The target is a T9SS type A sorting domain-containing protein from Chitinophagaceae, possibly just one domain of it. The site is mostly beta strand, with aromatic and aliphatic side chains interspersed with polar ones, and the binder is a nanobody.

Target sequence: MINEVLVNPDPFTNAFTLEINCNQNLHAIVRLINAEDRIVKLFSWYLLKGANITSIEDISSTVGGKCRLDVINQDGTLLHTIDVTQSN

Starting nanobody: QVQLVESGGGLVQAGGSLRLSCAASGRTSSLQMMGWFRQAQGKEREFVATITVPDGFTYYTNSVKGRFTISRDDATNTVYLQMNSLKPEDTAIYYCAAVEARGNPVELVESGFQYWGQGTQVTVSS

Backbone model:
């Protein structure tokens, strides 16, 4: 379903390019969770088969450190997750 | 050119229920997502729930999951928010919102939505 999730740069400061590769069309929620377990970015994205690319900007840097980027469906089922690192 | 009109707000006791409606009119055929935000006095407008058009994909903020249900009537271009088990902290002005996103992510914040209603007050007494 989700083949891979890529973040560039990693570590990031306050922005990154997000690429999600999937093998079918699907609706997803994407959330970025900071080191304090707080959601700092949350968006809805209708993913098309193949590569889906966007910029994620204005990311709060108050904590820095290890973040988690989740791709979930509407009932909260985790489709994919990666760790990414925020520089301060 | 889309107009959104909310109705159904009011005063209700804690534990009670309300159903909000949002009628969309104008050039509605290009809408891809509708939803509800709320604003408590002195706070920022915050995301509550969304539903996509036409596939009906729903998503809820954590504080309302299991209590609120968003739905849409395709024939009337009306979106509903059924609010059950209401708590005093649900007190806010509730705003209907809509967006014509096509293939782009929609951030679930005020700036992510294009069209807004005037709001309807929900007051939950303890």
């Amino acid at each position: 379903m989700i083949n891979e999730v890529l973040v560039n740069p990693d570590p990031f400061t306050n922005a990154f390019t997000l690429e999600i590769n999937c093998n079918q069309n699907l609706h997803a929620i994407v959330r970025l969770i900071n080191a304090e377990d707080r959601i700092v970015k949350l968006f809805s994205w209708y993913l098309l088969k193949g590569a889906n690319i966007t910029s994620i900007e204005d990311i709060s840097s108050t904590v820095g450190g290890k973040c988690r980027l989740d791709v979930i469906n509407q009932d909260g089922t985790l489709l994919h997750t990666i760790d990414v690192t925020q520089s301060n | 050119q889309v107009q959104l009109v909310e109705s159904g707000g009011g005063l209700v006791q804690a534990g009670g229920s309300l159903r909000l409606s949002c009628a969309a009119s104008g050039r509605t055929s290009s809408l891809q997502m509708m939803g509800w935000f709320r604003q408590a006095q002195g706070k920022e407008r915050e995301f509550v729930a969304t539903i996509t058009v036409p596939d009906g994909f729903t998503y809820y903020t954590n504080s309302v999951k299991g209590r609120f249900t968003i739905s849409r009537d395709d024939a009337t271009n009306t979106v509903y928010l059924q609010m059950n088990s209401l708590k005093p902290e649900d007190t806010a002005i509730y705003y209907c919102a809509a967006v014509e996103a096509r293939g782009n992510p929609v951030e679930l914040v005020e700036s992510g939505f294009q069209y807004w209603g005037q709001g309807t007050q929900v007051t939950v007494s303890s």

Numbering runs sequentially along each chain and follows no antibody scheme. All structures here are computed, and every outcome reflects a prediction about the interface, with no affinity measured.

At the start, the nanobody's CDR2 lies against target H27, A28, I29, I72 and Q74. Its CDR3 forms backbone hydrogen bonds with target L42 and S44 and reaches K41, F43, W45 and T54. Mutations are always in the nanobody, and each trial is compared with the best so far, the working design.

Trial 1 makes M33E in CDR1 and V106I in CDR3. M33 only grazes target S44, while V106 pairs with S44 backbone to backbone. The combination is predicted to boost binding and becomes the working design. E33 hydrogen bonds to S44, I106 keeps the backbone pairing, and binder L108 now rests against S44 too. A carboxylate plausibly suits this serine better than methionine does, though either mutation could be responsible.

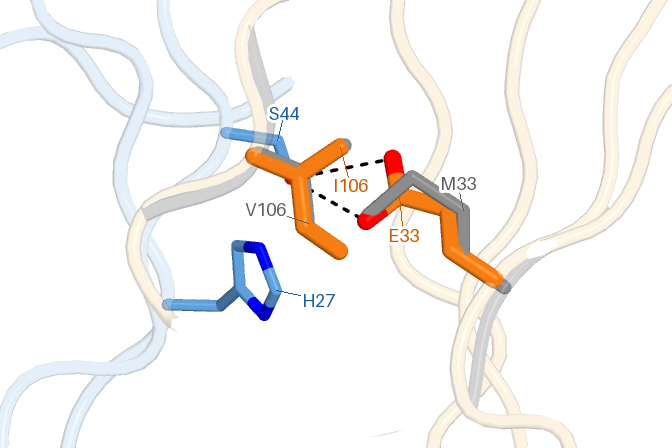
V106I and M33E near target H27 and S44, with old side chains gray, new ones orange and the target's residues blue. These views use one predicted model apiece and draw its polar contacts as dashes; the text counts only contacts that most of the models share.

Trial 2 tries N104R and E107P in CDR3. N104 hydrogen bonds to the backbone of target Y46, and E107 forms a salt bridge with target K41 while lying against F43. This variant ranks lower. Both polar interactions vanish, and the replacements only skim the target. Proline has neither a charge to offer the lysine nor a backbone NH, so it is a reasonable suspect.

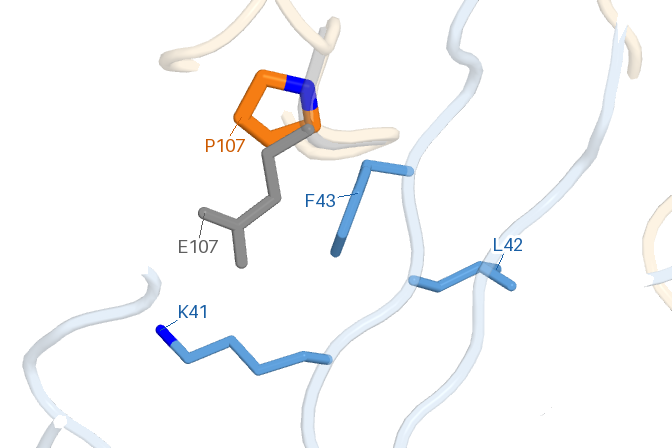
E107P beside target K41, L42 and F43.

Trial 3 combines F57I with E107R. In CDR2, F57 covers target H27, A28, I29, N73 and Q74, while E107 pairs with target K41. The mutations are predicted to destabilize the complex severely. No reliable pose emerges, so any explanation rests on chemistry: a broad ring is removed, and a positive charge is placed where it could repel the lysine.

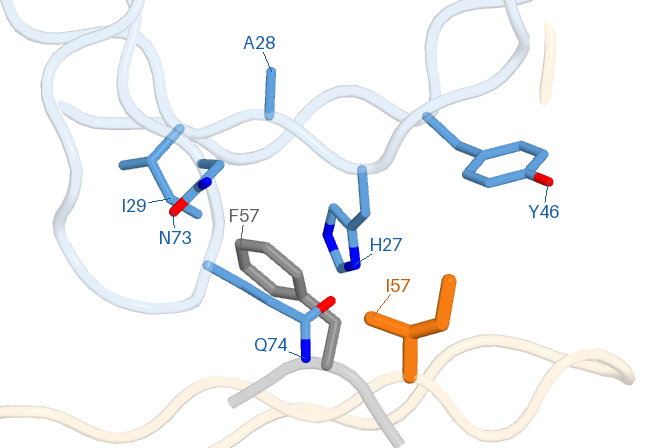
F57I with target H27, A28, I29, Y46, N73 and Q74.

Trial 4 changes CDR2 with D55P and Y59L. D55 brushes target H27 and Y46, and Y59 sits on target I29, L42 and I72. The result ranks much lower. P55 has no lasting contact, and L59 reaches only I29. Leucine is probably too short to span this hydrophobic patch, and proline may also distort the loop.

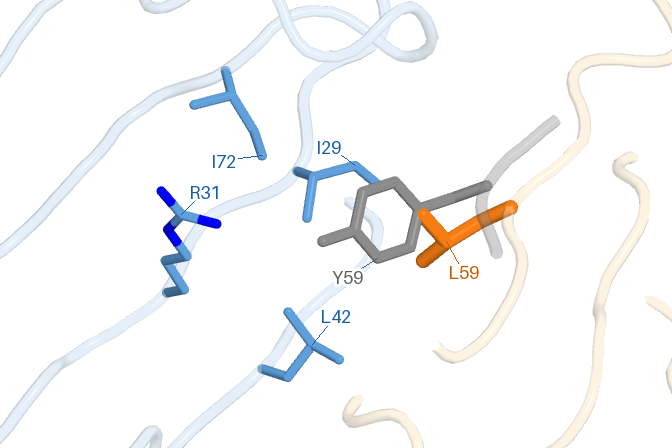
Y59L among target I29, R31, L42 and I72.

Trial 5 introduces Q32A and N104G. Q32, in CDR1, has no consistent target contact, and N104 has its hydrogen bond to the target Y46 backbone. Together they are predicted to stabilize the complex, and both are carried forward. A32 stays off the target and G104 just brushes W45, so the contacts don't explain the gain. Glycine might let CDR3 bend more comfortably.

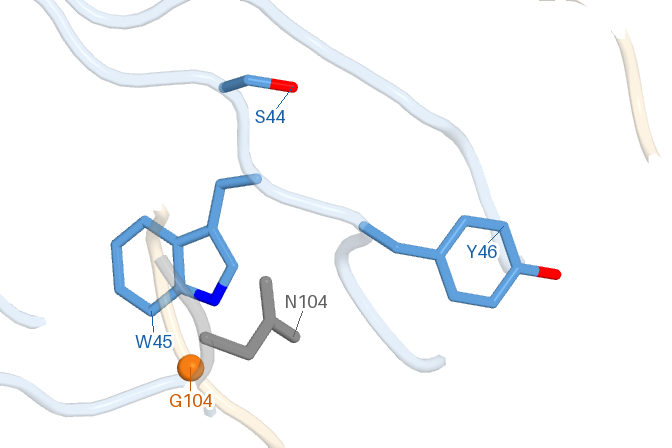
N104G next to target S44, W45 and Y46.

Trial 6 makes G104R and P105S. G104 lightly touches target W45, and P105 nestles against target F43, W45 and T54. Predicted binding is sharply diminished. Yet R104 lies on W45 and gains a backbone hydrogen bond to it, while S105 still meets both aromatics and hydrogen bonds to T54. Extra hydrogen bonds need not help: the loop may depend on the shape that glycine and proline give it.

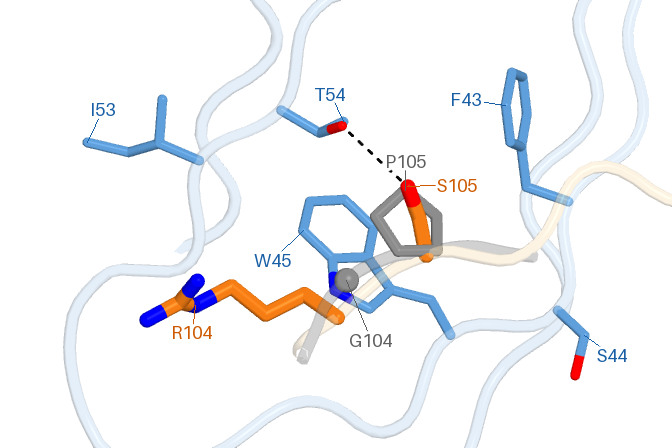
P105S and G104R with target F43, S44, W45, I53 and T54.

Trial 7 puts leucine at neighboring positions, P105L and I106L. P105 contacts target F43, W45 and T54, and I106 pairs with the target S44 backbone. The variant ranks lower, although the leucines keep the same partners. The contacts offer no explanation, but proline's rigidity and isoleucine's preference for an extended backbone could both matter.

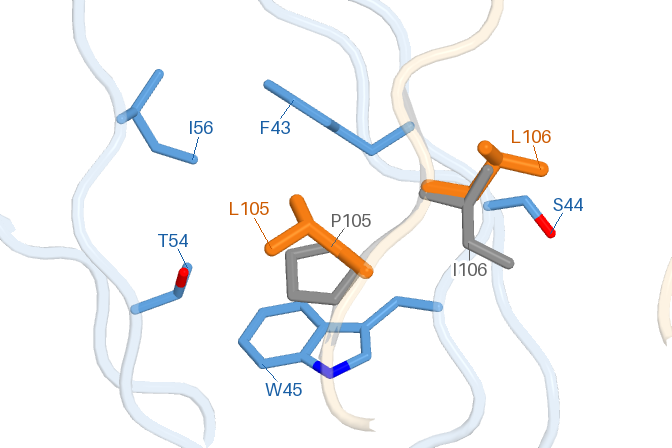
P105L and I106L with target F43, S44, W45, T54 and I56.

Trial 8 tests F57V alone, replacing the ring that lies across target H27, A28, I29, N73 and Q74. It is predicted to diminish binding. V57 retains only Q74, which suggests that being hydrophobic is not enough here and that the reach of a broad, flat side chain counts.

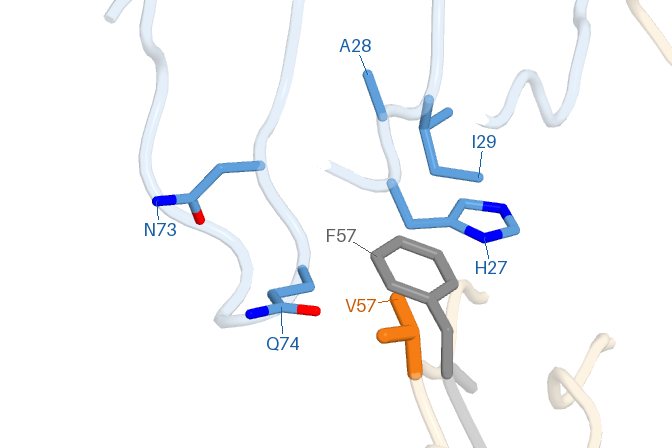
F57V with target H27, A28, I29, N73 and Q74.

Trial 9 pairs Y59A with I106L. Y59 covers target I29, L42 and I72, and I106 makes its backbone bond to target S44. The pair is predicted to destabilize the complex. A59 touches only I29, L106 preserves the pairing, and binder T58 gains a backbone hydrogen bond to target Q74. Uncovering the hydrophobic patch is the likely cost, though I106L may contribute.

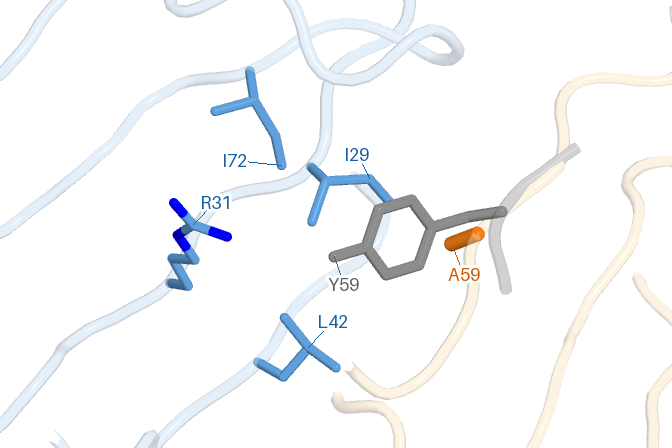
Y59A facing target I29, R31, L42 and I72.

Trial 10 brings T52H and Y59R into CDR2. T52 rests against target H27, and Y59 against target I29, L42 and I72. This design ranks far lower, and the model cannot place it with confidence. Histidine might crowd H27, and arginine would put a charge on a greasy surface, but there is no dependable structure to check either idea against.

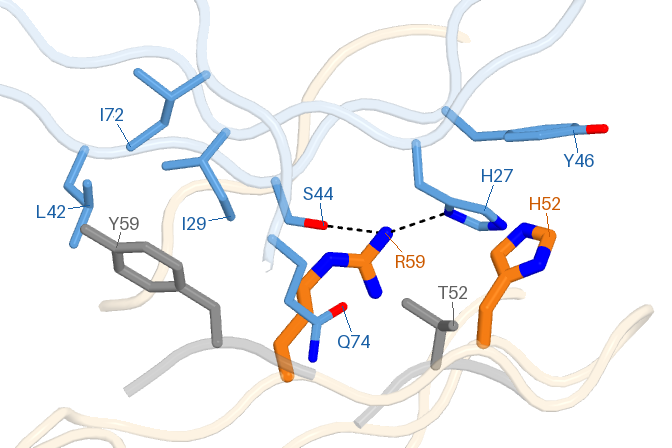
Y59R and T52H with target H27, I29, L42, S44, Y46, I72 and Q74.

Trial 11 makes P105Q and I106Y, replacing the proline against target F43, W45 and T54 and the isoleucine paired with target S44. A large drop in binding is predicted. Both new residues keep those partners. Elsewhere, binder D55 gains a hydrogen bond to target H27, while F57 loses target N73 and L108 loses target S44. The bulkier pair may shift how the nanobody sits.

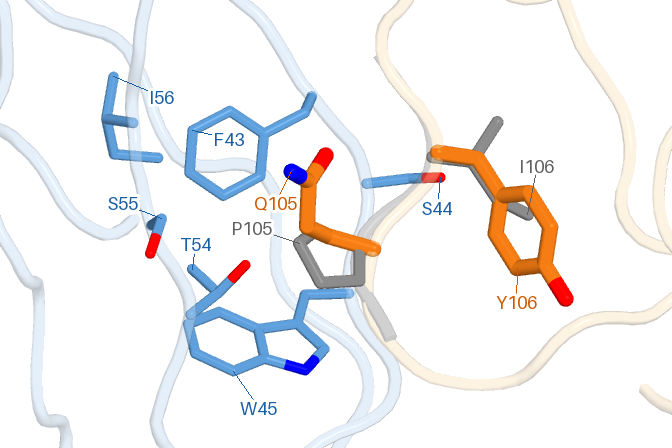
P105Q and I106Y with target F43, S44, W45, T54, S55 and I56.

Trial 12 is E33G alone, removing the side chain that hydrogen bonds to target S44. The complex is predicted to be strongly destabilized. G33 makes no steady contact, and again F57 leaves target N73 and L108 leaves target S44. New hydrogen bonds from binder D55 to target H27 and binder T58 to target Q74 do not compensate. The glutamate appears to be an anchor, although glycine could also loosen CDR1.

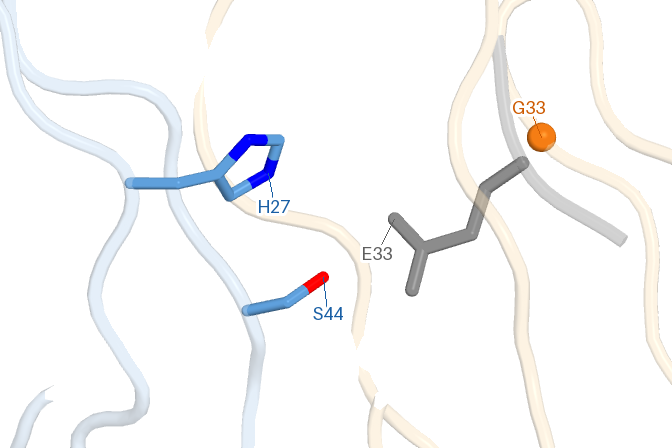
E33G near target H27 and S44.

Trial 13 combines D55Q and F57I. D55 is in slight contact with target H27, and F57 spans target H27, A28, I29, N73 and Q74. The variant ranks lower. Q55 has no regular partner, and I57 keeps only H27 and Q74. As with valine, a branched aliphatic side chain seems unable to cover what the ring does.

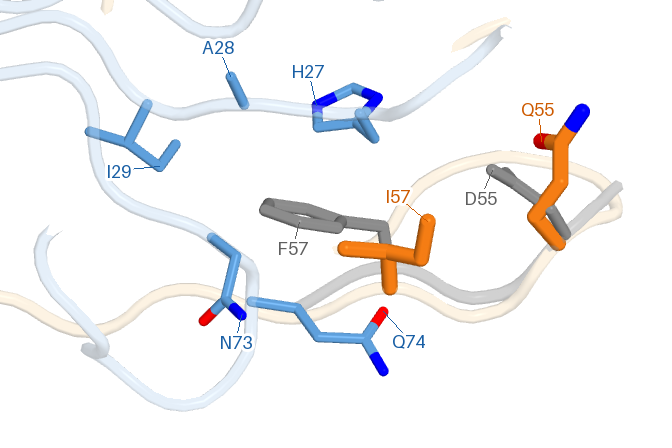
F57I and D55Q with target H27, A28, I29, N73 and Q74.

Trial 14 tries E100P, at a CDR3 residue with no sustained target contact. Predicted binding is essentially unchanged, and the working design keeps E100. P100 also stays clear of the target, which probably explains why such a different residue is tolerated.

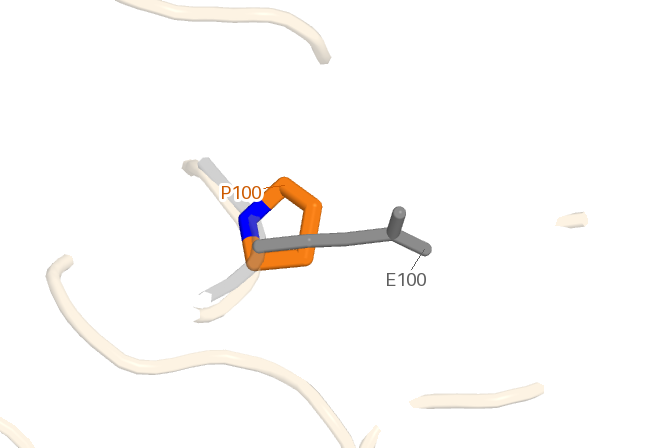
E100P, with no target residue close enough to draw.

Trial 15 makes E33S and L108W. E33 hydrogen bonds to target S44, while L108 pairs with the target L42 backbone and leans on L42, F43 and S44. The mutations are predicted to diminish binding greatly. S33 loses the contact, presumably being too short. W108 keeps the backbone bond, L42 and S44, and trades F43 for target I29. Given E33G, the change at 33 could be enough, so tryptophan's own effect is unclear.

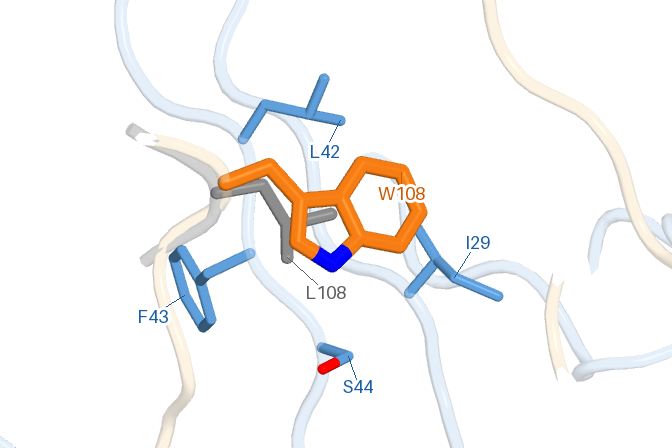
L108W with target I29, L42, F43 and S44.

Trial 16 introduces E33Y and T52I, where the old residues meet target S44 and H27 respectively. It ranks much lower. Y33 hydrogen bonds to S44 and presses against it, and I52 still touches H27, but F57 loses target N73 and L108 loses target S44. A hydrogen bond from position 33 does not guarantee a good fit, and added bulk at either position may crowd the interface.

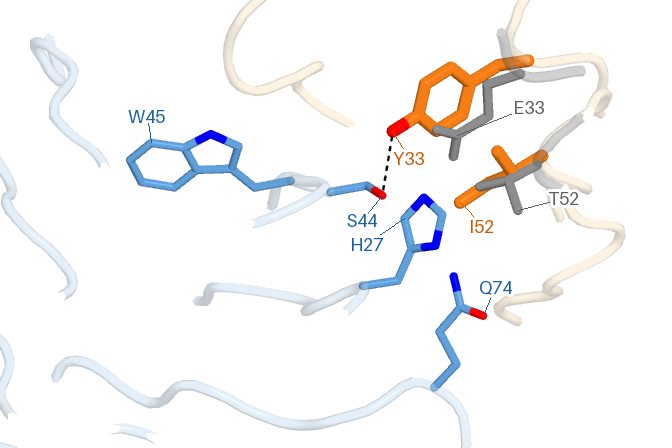
E33Y and T52I with target H27, S44, W45 and Q74.

Trial 17 combines P105K and L108G. P105 sits against target F43, W45 and T54, and L108 lies along target L42, F43 and S44. Heavy destabilization of the complex is predicted. The nanobody adopts a different pose in which neither new residue holds a contact. Removing both nonpolar side chains probably costs CDR3 its hold on the strand.

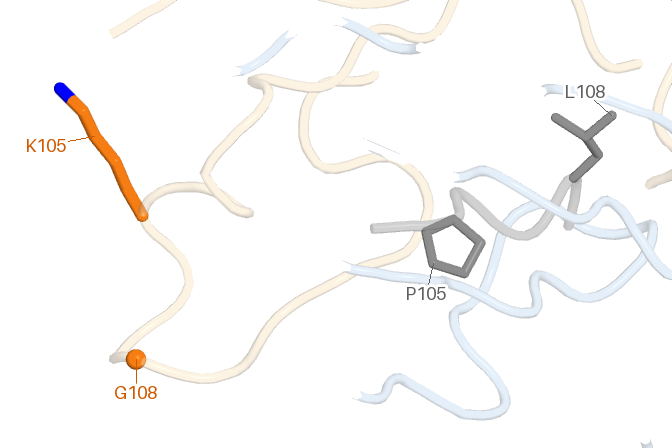
L108G and P105K, with the old binder laid onto the new pose and no target residue close enough to draw.

Trial 18 is the single mutation E107V, at the residue that bridges to target K41 and lies against F43. It is predicted to diminish binding markedly. V107 still touches F43 but cannot form the salt bridge. That points to the charge pair as the main contribution, consistent with the proline and arginine variants.

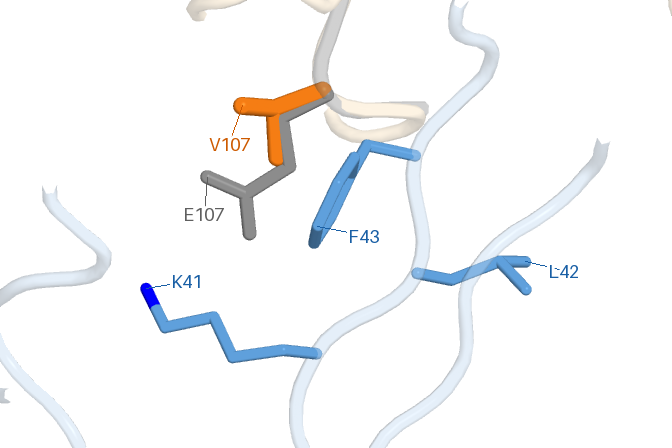
E107V beside target K41, L42 and F43.

Trial 19 makes T52A, shortening the residue that rests against target H27. This is predicted to stabilize the complex, and the mutation is kept. A52 only grazes H27, binder D55 hydrogen bonds to that histidine, and F57 gives up target N73. Both side effects also occur in lower-ranking variants, so they cannot explain the gain alone. Relief of crowding is plausible, and would fit the variants with larger histidine and isoleucine here.

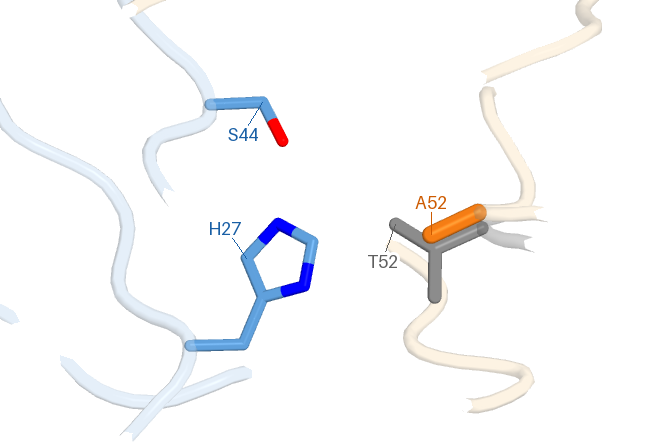
T52A near target H27 and S44.

That makes this the best design overall. It carries Q32A, M33E, T52A, N104G and V106I, ranks far higher than the start, and has a confidently predicted interface.

Final nanobody: QVQLVESGGGLVQAGGSLRLSCAASGRTSSLAEMGWFRQAQGKEREFVATIAVPDGFTYYTNSVKGRFTISRDDATNTVYLQMNSLKPEDTAIYYCAAVEARGGPIELVESGFQYWGQGTQVTVSS

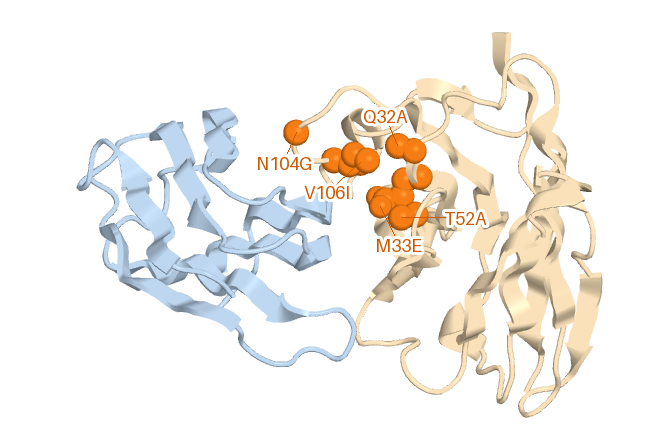
The whole final complex, with the target pale blue, the binder pale orange and side chains that differ from the start as orange spheres.

For this target, the predictions favor a CDR3 that pairs with the L42 and S44 backbone through binder I106 and L108, with P105 against target F43, W45 and T54. They favor glutamate at binder 33 for target S44 and at binder 107 for target K41. In CDR2 they favor aromatic rings: F57 across target H27, A28, I29 and Q74, and Y59 over target I29, L42 and I72. A small residue at 52 suits the space beside target H27, to which binder D55 hydrogen bonds. Glycine at 104 and alanine at 32 are supported only as a pair, and the evidence for 55, 59, 105, 106 and 108 also comes from combined mutations.

The predictions argue against losing either glutamate, shrinking the aromatics, replacing P105 or adding bulk at 33 and 52. They also caution against judging a mutation by its new hydrogen bonds, since several variants gain them and still rank lower.